# Variants of an antibody Fv against an SsgA family regulator

The target was an SsgA family sporulation and cell division regulator from Kitasatospora. Its site comprised several strands and adjoining loops, where hydrophobic side chains lay among polar and charged ones.

Target sequence: MSDDQPGASGHPAASPGPLSLDIHQLVGFCGQRRSLRAEFRFDPAAALVVTVTFVAPEGRIPWVMGRDLLDQGLSVLGGLGDVQIWPVGPEGARTARLQLNHRDGMALFELPLPPLVRWLAATYRRVPAGAELRDVDWDAWAAALRESPEVRSD

Starting Fv: VH: QVQLVQSGAEVKKPGASVKVSCKASGYTFTDDKMHWVRQAPGQGLEWIGYINPEDGDTYYNQKFKNRVTMTRDTSTSTAYMELSRLRSEDTAVYYCARGAVTTLGPIIRFDIWGQGTTLTVSS VL: DIQMTQSPSSLSASVGDRVTITCKASQSIIYLGTDNLNWYQQKPGKAPKLLIYAASRLQSGVPSRFSGSGSGTDFTLTISPVQAEDFATYYCQQLYDDPATFGAGTKLELK

Here is the predicted structure of the unmutated complex.
Amino acid sequence: MSDDQPGASGHPAASPGPLSLDIHQLVGFCGQRRSLRAEFRFDPAAALVVTVTFVAPEGRIPWVMGRDLLDQGLSVLGGLGDVQIWPVGPEGARTARLQLNHRDGMALFELPLPPLVRWLAATYRRVPAGAELRDVDWDAWAAALRESPEVRSD
Amino acid sequence: QVQLVQSGAEVKKPGASVKVSCKASGYTFTDDKMHWVRQAPGQGLEWIGYINPEDGDTYYNQKFKNRVTMTRDTSTSTAYMELSRLRSEDTAVYYCARGAVTTLGPIIRFDIWGQGTTLTVSS
Amino acid sequence: DIQMTQSPSSLSASVGDRVTITCKASQSIIYLGTDNLNWYQQKPGKAPKLLIYAASRLQSGVPSRFSGSGSGTDFTLTISPVQAEDFATYYCQQLYDDPATFGAGTKLELK
């Protein structure tokens, strides 16, 4: 009987909406940089991952990556293999590098840290670290993995 | 359909200047760098430089740096290349080419070319 | 400057043949694991046409009889089987470092 009382717990944190960032792709010739937009999306039912969609004239390219990997990369090198992220510069850095390795080569991006830090913190307020598997929607999680052109576990 | 359409043929005397135009259509003009390449009669291709249409920043092959000026007009989606102090060895076909980059790769390629503008420099 | 050395300067072939054209860069042109080497076809009076980029990737709309291989400094364009419309001049190009440079070209002629 007491298990069903509404309002006995605090209100759950709101899930953050998508984050849209202006980013740069680092291109080798003459130090060129290409401006792009990246959209970060979090689904609490698939809380182990974040979907990053790269928005370009040639289309929208989704990439699924680990939430904890992305969070680790805000302060130190995060990830091994196909997805790596790390802050650029000394203490108080305001940018991060994101490296994606796939069979056709490597993409390197530079992105602003402060909005990403705030957005990720909001995802952890919605689904805390260590609680990601408690109420997993396996169909949603599988759908998030299919949206990435390439996903590898480390 | 992505197109680059260049201005017509030019005949100039040594010491003059020429300004070639390249009008882009079918894509967002400011998304990709615009490159210029020339080809002397019976010879290979020679890169001149590029302009970034977004901010107007330029990068020139050192061979041309003192004689070339690249500009653009974003309102007409048109890039320009001006070559000054012309010599007979500047006789060539001049091409504009889009320097395309793929989103998940550091790959630059000249995927779309203008039809070329023939410049003849003779006394 | 990075020199791009093509060979041969010309060759003759019949329709149906397999031909190879080589291109050698004076230094490695790999950036972030990708070879910055492109191949173009040019017919008389026409602009160059992109065939292959990143050494081995086929440009959209280019027939699969064109293929590219190699890495680092040594690259090969292969046409198999040669068709009548393939008689043209072929150029390699690096876009690794300034100035961007092209090979001198290889003219493929009907035998």
């Amino acid at each position: 009987m007491s298990d069903d009382q509404p309002g006995a717990s605090g209100h759950p944190a709101a899930s953050p909406g998508p984050l849209s960032l202006d980013i740069h792709q680092l291109v080798g010739f003459c130090g060129q940089r290409r401006s792009l937009r990246a959209e970060f999306r979090f689904d609490p039912a698939a809380a182990l991952v974040v979907t990053v969609t790269f928005v370009a004239p040639e289309g929208r390219i989704p990439w699924v990556m680990g939430r904890d990997l992305l969070d680790q990369g805000l302060s130190v090198l995060g990830g091994l293999g196909d997805v790596q992220i790390w802050p650029v510069g000394p203490e108080g850095a305001r940018t991060a590098r994101l490296q994606l390795n796939h069979r056709d080569g490597m993409a390197l991006f530079e992105l602003p840290l402060p909005p990403l830090v705030r957005w990720l913190a909001a995802t952890y307020r919605r689904v805390p670290a260590g609680a990601e598997l408690r109420d997993v929607d396996w169909d949603a999680w599988a759908a998030a993995l299919r949206e990435s052109p390439e996903v590898r576990s480390d | 359909q992505v197109q680059l359409v260049q201005s017509g043929a030019e005949v100039k005397k040594p010491g003059a200047s020429v300004k070639v135009s390249c009008k882009a259509s079918g894509y967002t003009f400011t998304d990709d760098k615009m490159h210029w390449v020339r080809q002397a009669p019976g010879q290979g291709l020679e890169w001149i430089g590029y302009i970034n249409p977004e901010d107007g920043d330029t990068y020139y092959n050192q061979k041309f740096k003192n004689r070339v000026t690249m500009t653009r007009d974003t309102s007409t989606s048109t890039a320009y290349m001006e070559l000054s102090r012309l010599r007979s060895e500047d006789t060539a076909v001049y091409y504009c080419a889009r320097g395309a980059v793929t989103t998940l790769g550091p790959i630059i390629r000249f995927d779309i070319w203008g039809q070329g503008t023939t410049l003849t420099v003779s006394s | 400057d990075i020199q791009m050395t093509q060979s041969p300067s010309s060759l003759s072939a019949s329709v149906g043949d397999r031909v190879t054209i080589t291109c050698k860069a004076s230094q490695s042109i790999i950036y972030l694991g990708t070879d910055n080497l492109n191949w173009y076809q040019q017919k008389p009076g026409k602009a160059p046409k992109l065939l292959i980029y990143a050494a081995s990737r086929l440009q959209s709309g280019v027939p699969s009889r064109f293929s590219g291989s190699g890495s680092g400094t040594d690259f090969t364009l292969t046409i198999s089987p040669v068709q009548a419309e393939d008689f043209a001049t072929y150029y390699c190009q690096q876009l690794y470092d300034d100035p961007a440079t092209f090979g001198a070209g290889t003219k493929l002629e009907l035998k």

All structures and outcomes were computed, not measured in an assay. Binder residues are marked HC (heavy chain) or LC (light chain), and unmarked residues belong to the target. Numbering is sequential along each chain.

In the starting model, CDR-H3 reached target F54, I61, W63 and F109, while both chains surrounded the loop carrying F29 and C30. Each step edited the baseline, the best design up to that point, and edits were carried forward only where stated.

## Step 1: LC R57Y and LC D97L

With LC R57Y and LC D97L, predicted affinity fell sharply. LC R57 in CDR-L2 had rested against target D104 and hydrogen-bonded to its backbone, whereas LC D97 in CDR-L3 had only grazed F29. The variant could not be placed reliably. Loss of the arginine's bond was a plausible cause, but the edits were not separated.

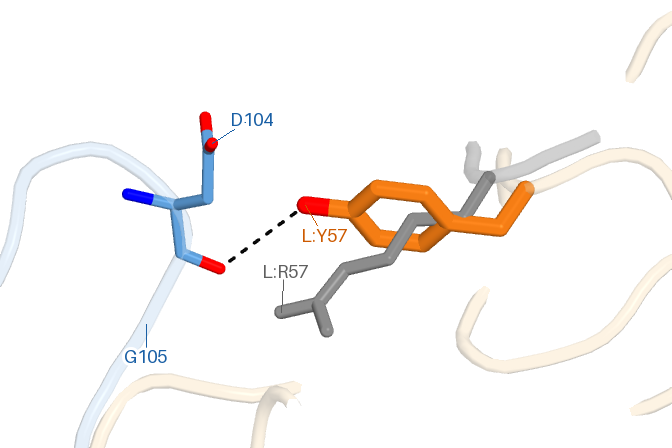
LC R57Y near target D104 and G105, with the old side chain gray, the new one orange and target residues blue. In every panel, a dashed line is a polar contact in that particular model; the text counts only contacts that most of the models share.

## Step 2: HC T103L and LC D98L

The pair HC T103L and LC D98L ranked far better and became the baseline. In CDR-H3, HC L103 kept the backbone hydrogen bonds to target Q25 and E58 and the packing against F54 and I61. It gave up threonine's side-chain bond to E58 and its A56 contact but reached F109, suggesting that a larger nonpolar group suited this aromatic patch.

In CDR-L3, LC L98 lay against Q32, where aspartate had met C30. HC G105 also gained a backbone bond to M106. Neither edit could be credited alone.

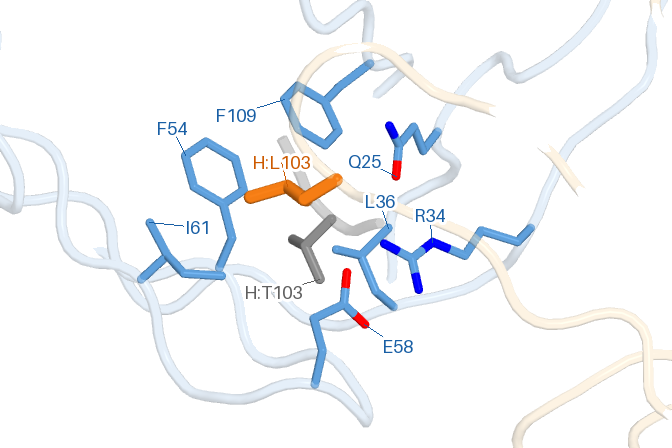
HC T103L among target Q25, F54, E58, I61 and F109.

## Step 3: LC R57N

LC R57N alone scored far below the baseline. The arginine now made only marginal contact with target D104, yet its replacement left no dependable model of the complex. Its length or positive charge may have mattered near this acidic residue.

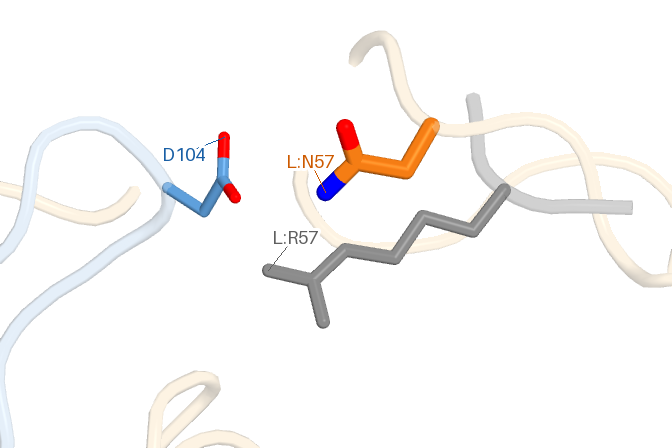
LC R57N beside target D104.

## Step 4: HC V101W and HC P106W

Predicted affinity was much lower with HC V101W and HC P106W. Both original CDR-H3 residues had touched target V27, and the valine also met R34. No reliable binding geometry emerged. Two indole rings may have crowded the site, or removing proline may have loosened the loop.

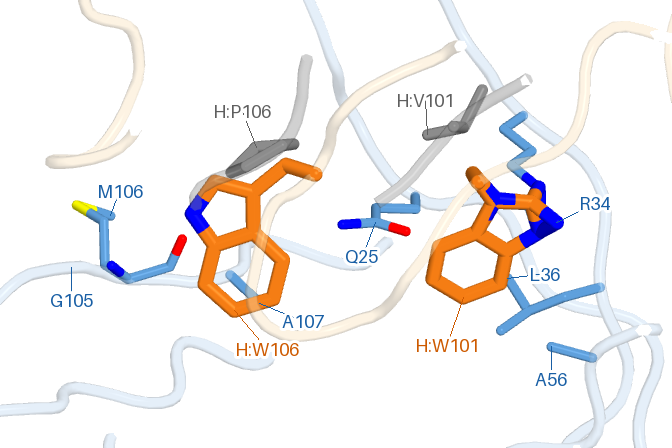
HC V101W and HC P106W with target Q25, R34, L36 and M106.

## Step 5: HC G99W

HC G99W increased predicted affinity and was carried forward. Glycine at the base of CDR-H3 had made no consistent target contact, whereas tryptophan lay against V27 and R34. The ring probably filled vacant space, offering a broad face to valine and to arginine's long side chain. LC Y31 gained a hydrogen bond to the L26 backbone, while HC E54 lost one to S35.

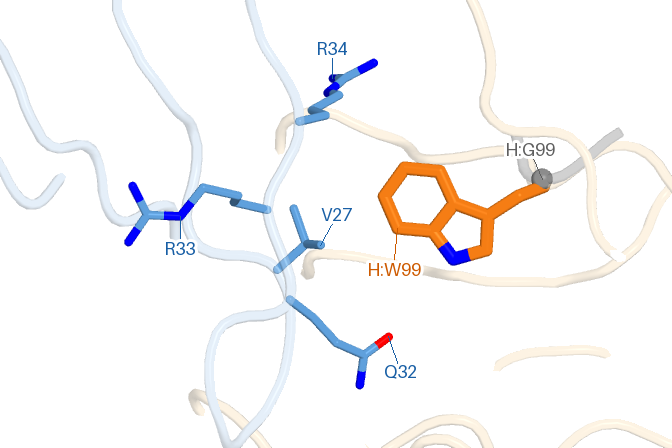
HC G99W with target V27, Q32, R33 and R34.

## Step 6: HC D32Y

Predicted affinity rose with HC D32Y, which joined the baseline. The CDR-H1 aspartate had scarcely reached target P57, but tyrosine packed against it, consistent with the favorable pairing of aromatic and proline rings. HC L103 also exchanged its I61 contact for A107.

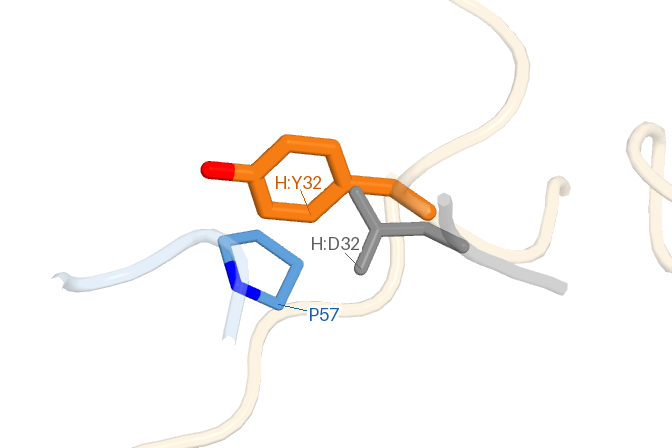
HC D32Y beside target P57.

## Step 7: HC T102Y and LC Y96M

Combining HC T102Y with LC Y96M gave a variant that ranked worse. HC T102 had brushed target E58, and the tyrosine instead bonded to Q25 through its backbone. LC M96 preserved the contacts with F29 and Q32. HC L104, however, lost W63 and G105, so the bulkier neighbor may have shifted the CDR-H3 tip, although neither edit was isolated.

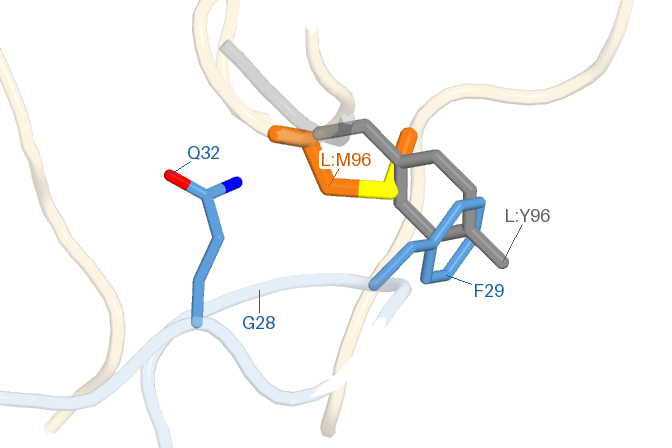
LC Y96M near target G28, F29 and Q32.

## Step 8: HC D31K and HC V101K

HC D31K and HC V101K together lowered predicted affinity greatly. The original residues had contacted target P57 and R34, respectively, and the variant's placement was uncertain. Repulsion between HC K101 and R34 was one possible explanation.

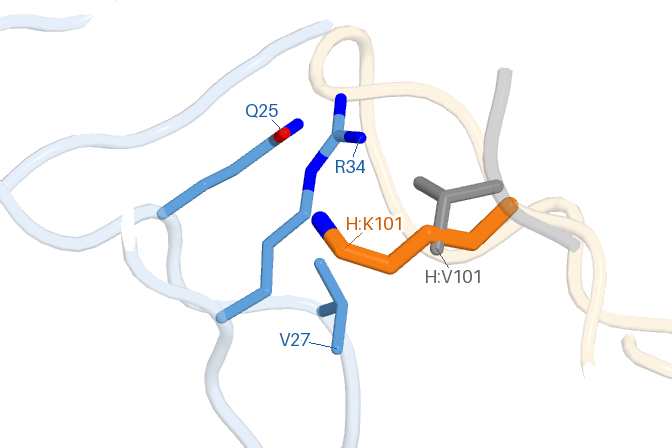
HC V101K, overlaid on the earlier design's pose, with target Q25, V27 and R34.

## Step 9: HC D31G and HC L103A

The variant with HC D31G and HC L103A scored below the baseline. Alanine retained the backbone bonds to target Q25 and E58 but lost leucine's packing against F54, A107 and F109. Glycine hardly reached P57. Both edits removed contact surface, so either could have contributed.

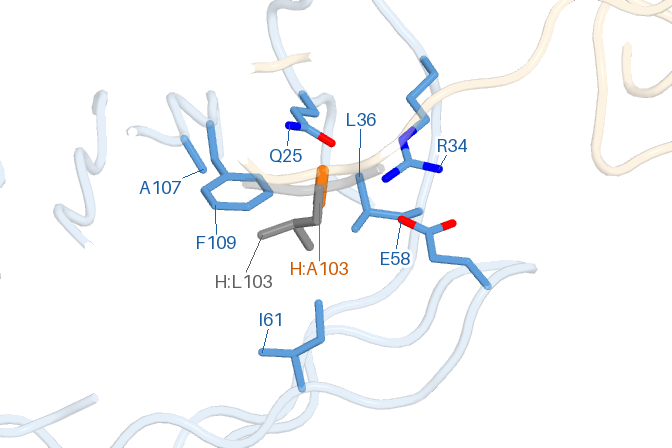
HC L103A with target Q25, E58, A107 and F109.

## Step 10: HC D31E and LC Y96F

Predicted affinity was essentially unchanged by HC D31E and LC Y96F. Glutamate still rested on target P57. Phenylalanine kept the F29 packing and the backbone bonds to F29 and Q32, none of which required tyrosine's hydroxyl.

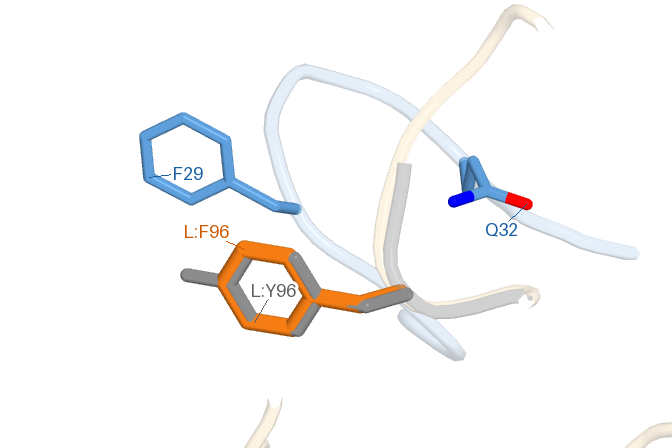
LC Y96F with target F29 and Q32.

## Step 11: LC L95G

LC L95G ranked far worse. This CDR-L3 leucine had only skimmed target Q32, yet the glycine variant had no trustworthy pose. Direct contacts did not explain the loss. Leucine may instead have supported the loop, which glycine would leave more flexible.

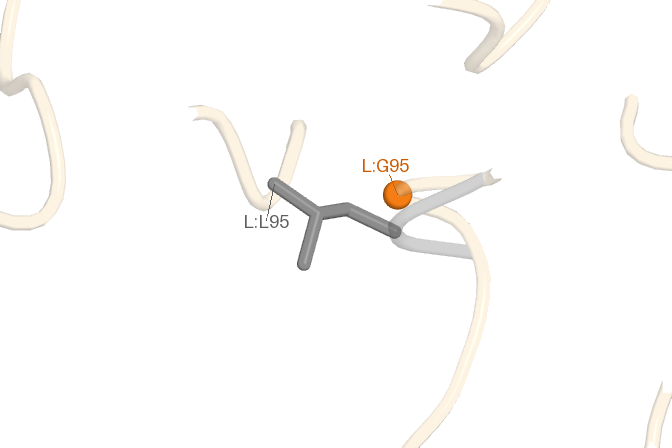
LC L95G overlaid on the earlier design's pose, with no target residue close enough to draw.

## Step 12: HC D31M and LC Y96I

With HC D31M and LC Y96I, the design scored about level with the baseline. Methionine maintained the contact with target P57, suggesting that a negative charge was unnecessary there. Isoleucine preserved the backbone bonds to F29 and Q32 and packed against G28 as well as F29, so an aromatic ring also appeared dispensable.

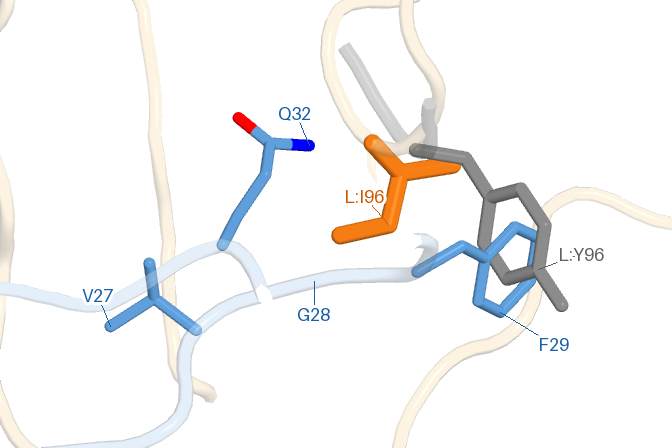
LC Y96I with target V27, G28, F29 and Q32.

## Step 13: LC L95D

Predicted affinity decreased steeply with LC L95D. Aspartate made only glancing contact with target G28 and Q32, much as leucine had with Q32. Contacts shifted in CDR-H3, where HC W99 lost R34 and HC L103 lost A107. Together with the glycine result, this suggested that hydrophobic bulk here helped position the binding loops.

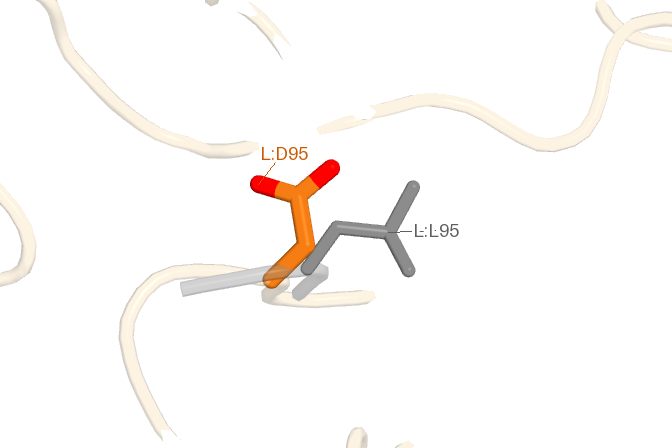
LC L95D, with no target residue close enough to draw.

## Step 14: HC V101R and HC L103S

HC V101R paired with HC L103S scored far below the baseline, and the complex could not be modelled with confidence. Arginine put a positive charge where valine had met target R34, while serine removed the nonpolar group that had contacted F54, A107 and F109. Either change could have been responsible.

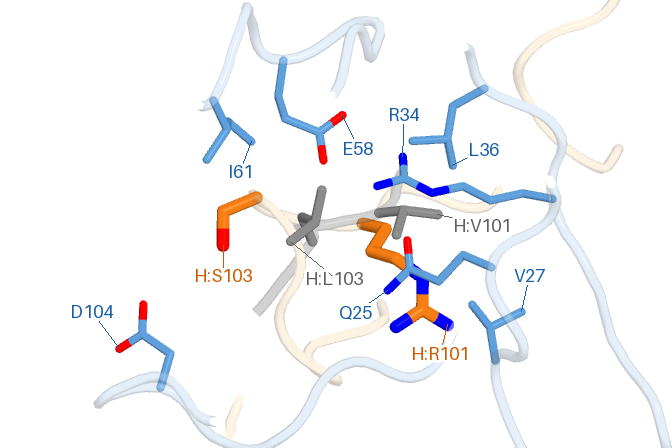
HC V101R and HC L103S with target Q25, V27, R34, E58 and I61.

## Step 15: HC D31A and LC L98T

Predicted affinity was lower after HC D31A and LC L98T. Alanine still touched target P57, but threonine met F29 where leucine had met Q32. HC K33 and HC Y50 gained hydrogen bonds to Q32, while HC W99 lost R34 and LC Y96 lost its F29 packing. The new bonds apparently did not offset the rearrangement.

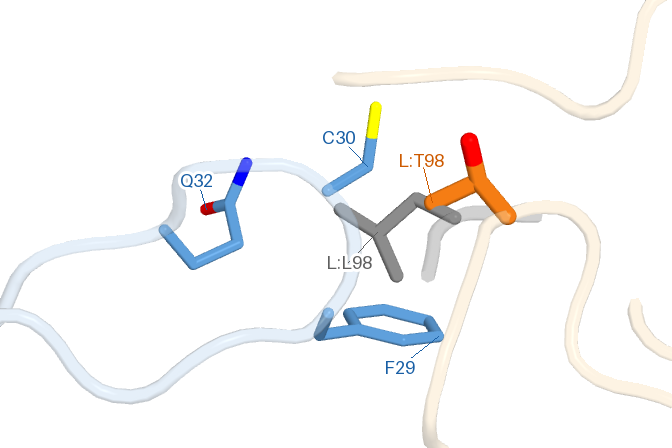
LC L98T near target F29, C30 and Q32.

## Step 16: LC D97V and LC L98S

LC D97V with LC L98S ranked worse. Valine contacted target C30 instead of F29, and serine lay against F29 and C30 instead of Q32. As in step 15, HC W99 lost R34 and LC Y96 lost its F29 packing. The recurrence implicated a small polar residue at LC 98, though both variants carried a second edit.

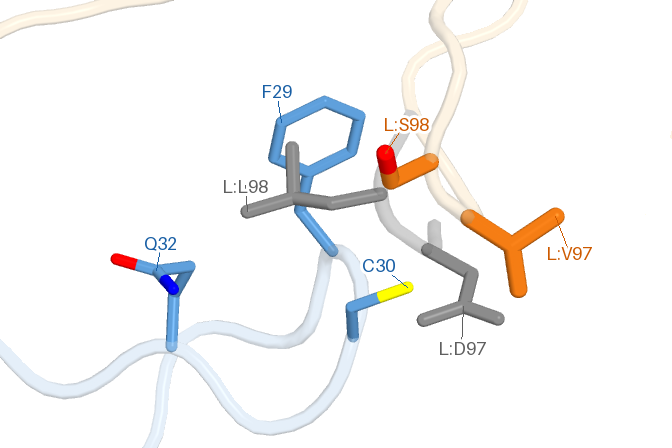
LC D97V and LC L98S with target F29, C30 and Q32.

## Step 17: LC Y96F

On its own, LC Y96F left predicted affinity about the same. Packing against target F29 and the backbone bonds to F29 and Q32 persisted, supporting the inference that the hydroxyl contributed little.

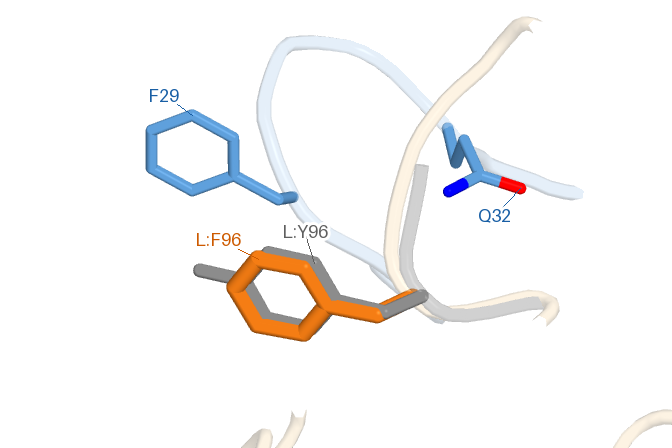
LC Y96F beside target F29 and Q32.

## The design with HC D32Y, HC G99W, HC T103L and LC D98L

The baseline from step 6 was the best design overall. It ranked far better than the start, and its interface was predicted with confidence.

Final Fv: VH: QVQLVQSGAEVKKPGASVKVSCKASGYTFTDYKMHWVRQAPGQGLEWIGYINPEDGDTYYNQKFKNRVTMTRDTSTSTAYMELSRLRSEDTAVYYCARWAVTLLGPIIRFDIWGQGTTLTVSS VL: DIQMTQSPSSLSASVGDRVTITCKASQSIIYLGTDNLNWYQQKPGKAPKLLIYAASRLQSGVPSRFSGSGSGTDFTLTISPVQAEDFATYYCQQLYDLPATFGAGTKLELK

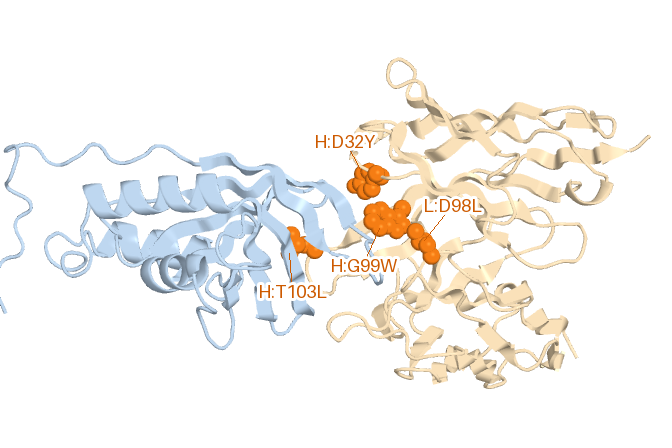
The final complex, with the target pale blue, the binder pale orange and side chains that differ from the start as orange spheres.

## What the predictions favored

The predictions favored nonpolar packing around a set of backbone hydrogen bonds. CDR-H3 carried much of the interface, with HC L103 against target F54, A107 and F109, and HC L104 against W63 and H102. The clearest single gains came from aromatic rings at positions that had made little contact: HC W99 against V27 and R34, and HC Y32 against P57.

On the light chain, LC Y31 covered target L26 to G28, and the preferred residues were arginine at LC 57 near D104, leucine at LC 95 as a probable loop support, and leucine at LC 98 against Q32. Evidence for the leucines at HC 103 and LC 98 came only from paired edits. LC 96, which bonded through its backbone, accepted phenylalanine or isoleucine, and HC 31 accepted glutamate or methionine.

The predictions argued against replacing LC R57 or LC L95, however slight their direct contacts appeared. Paired edits also argued against bulky or positive residues at HC 101, large aromatics at HC 102 or HC 106, and small or polar side chains at HC 103 and LC 98.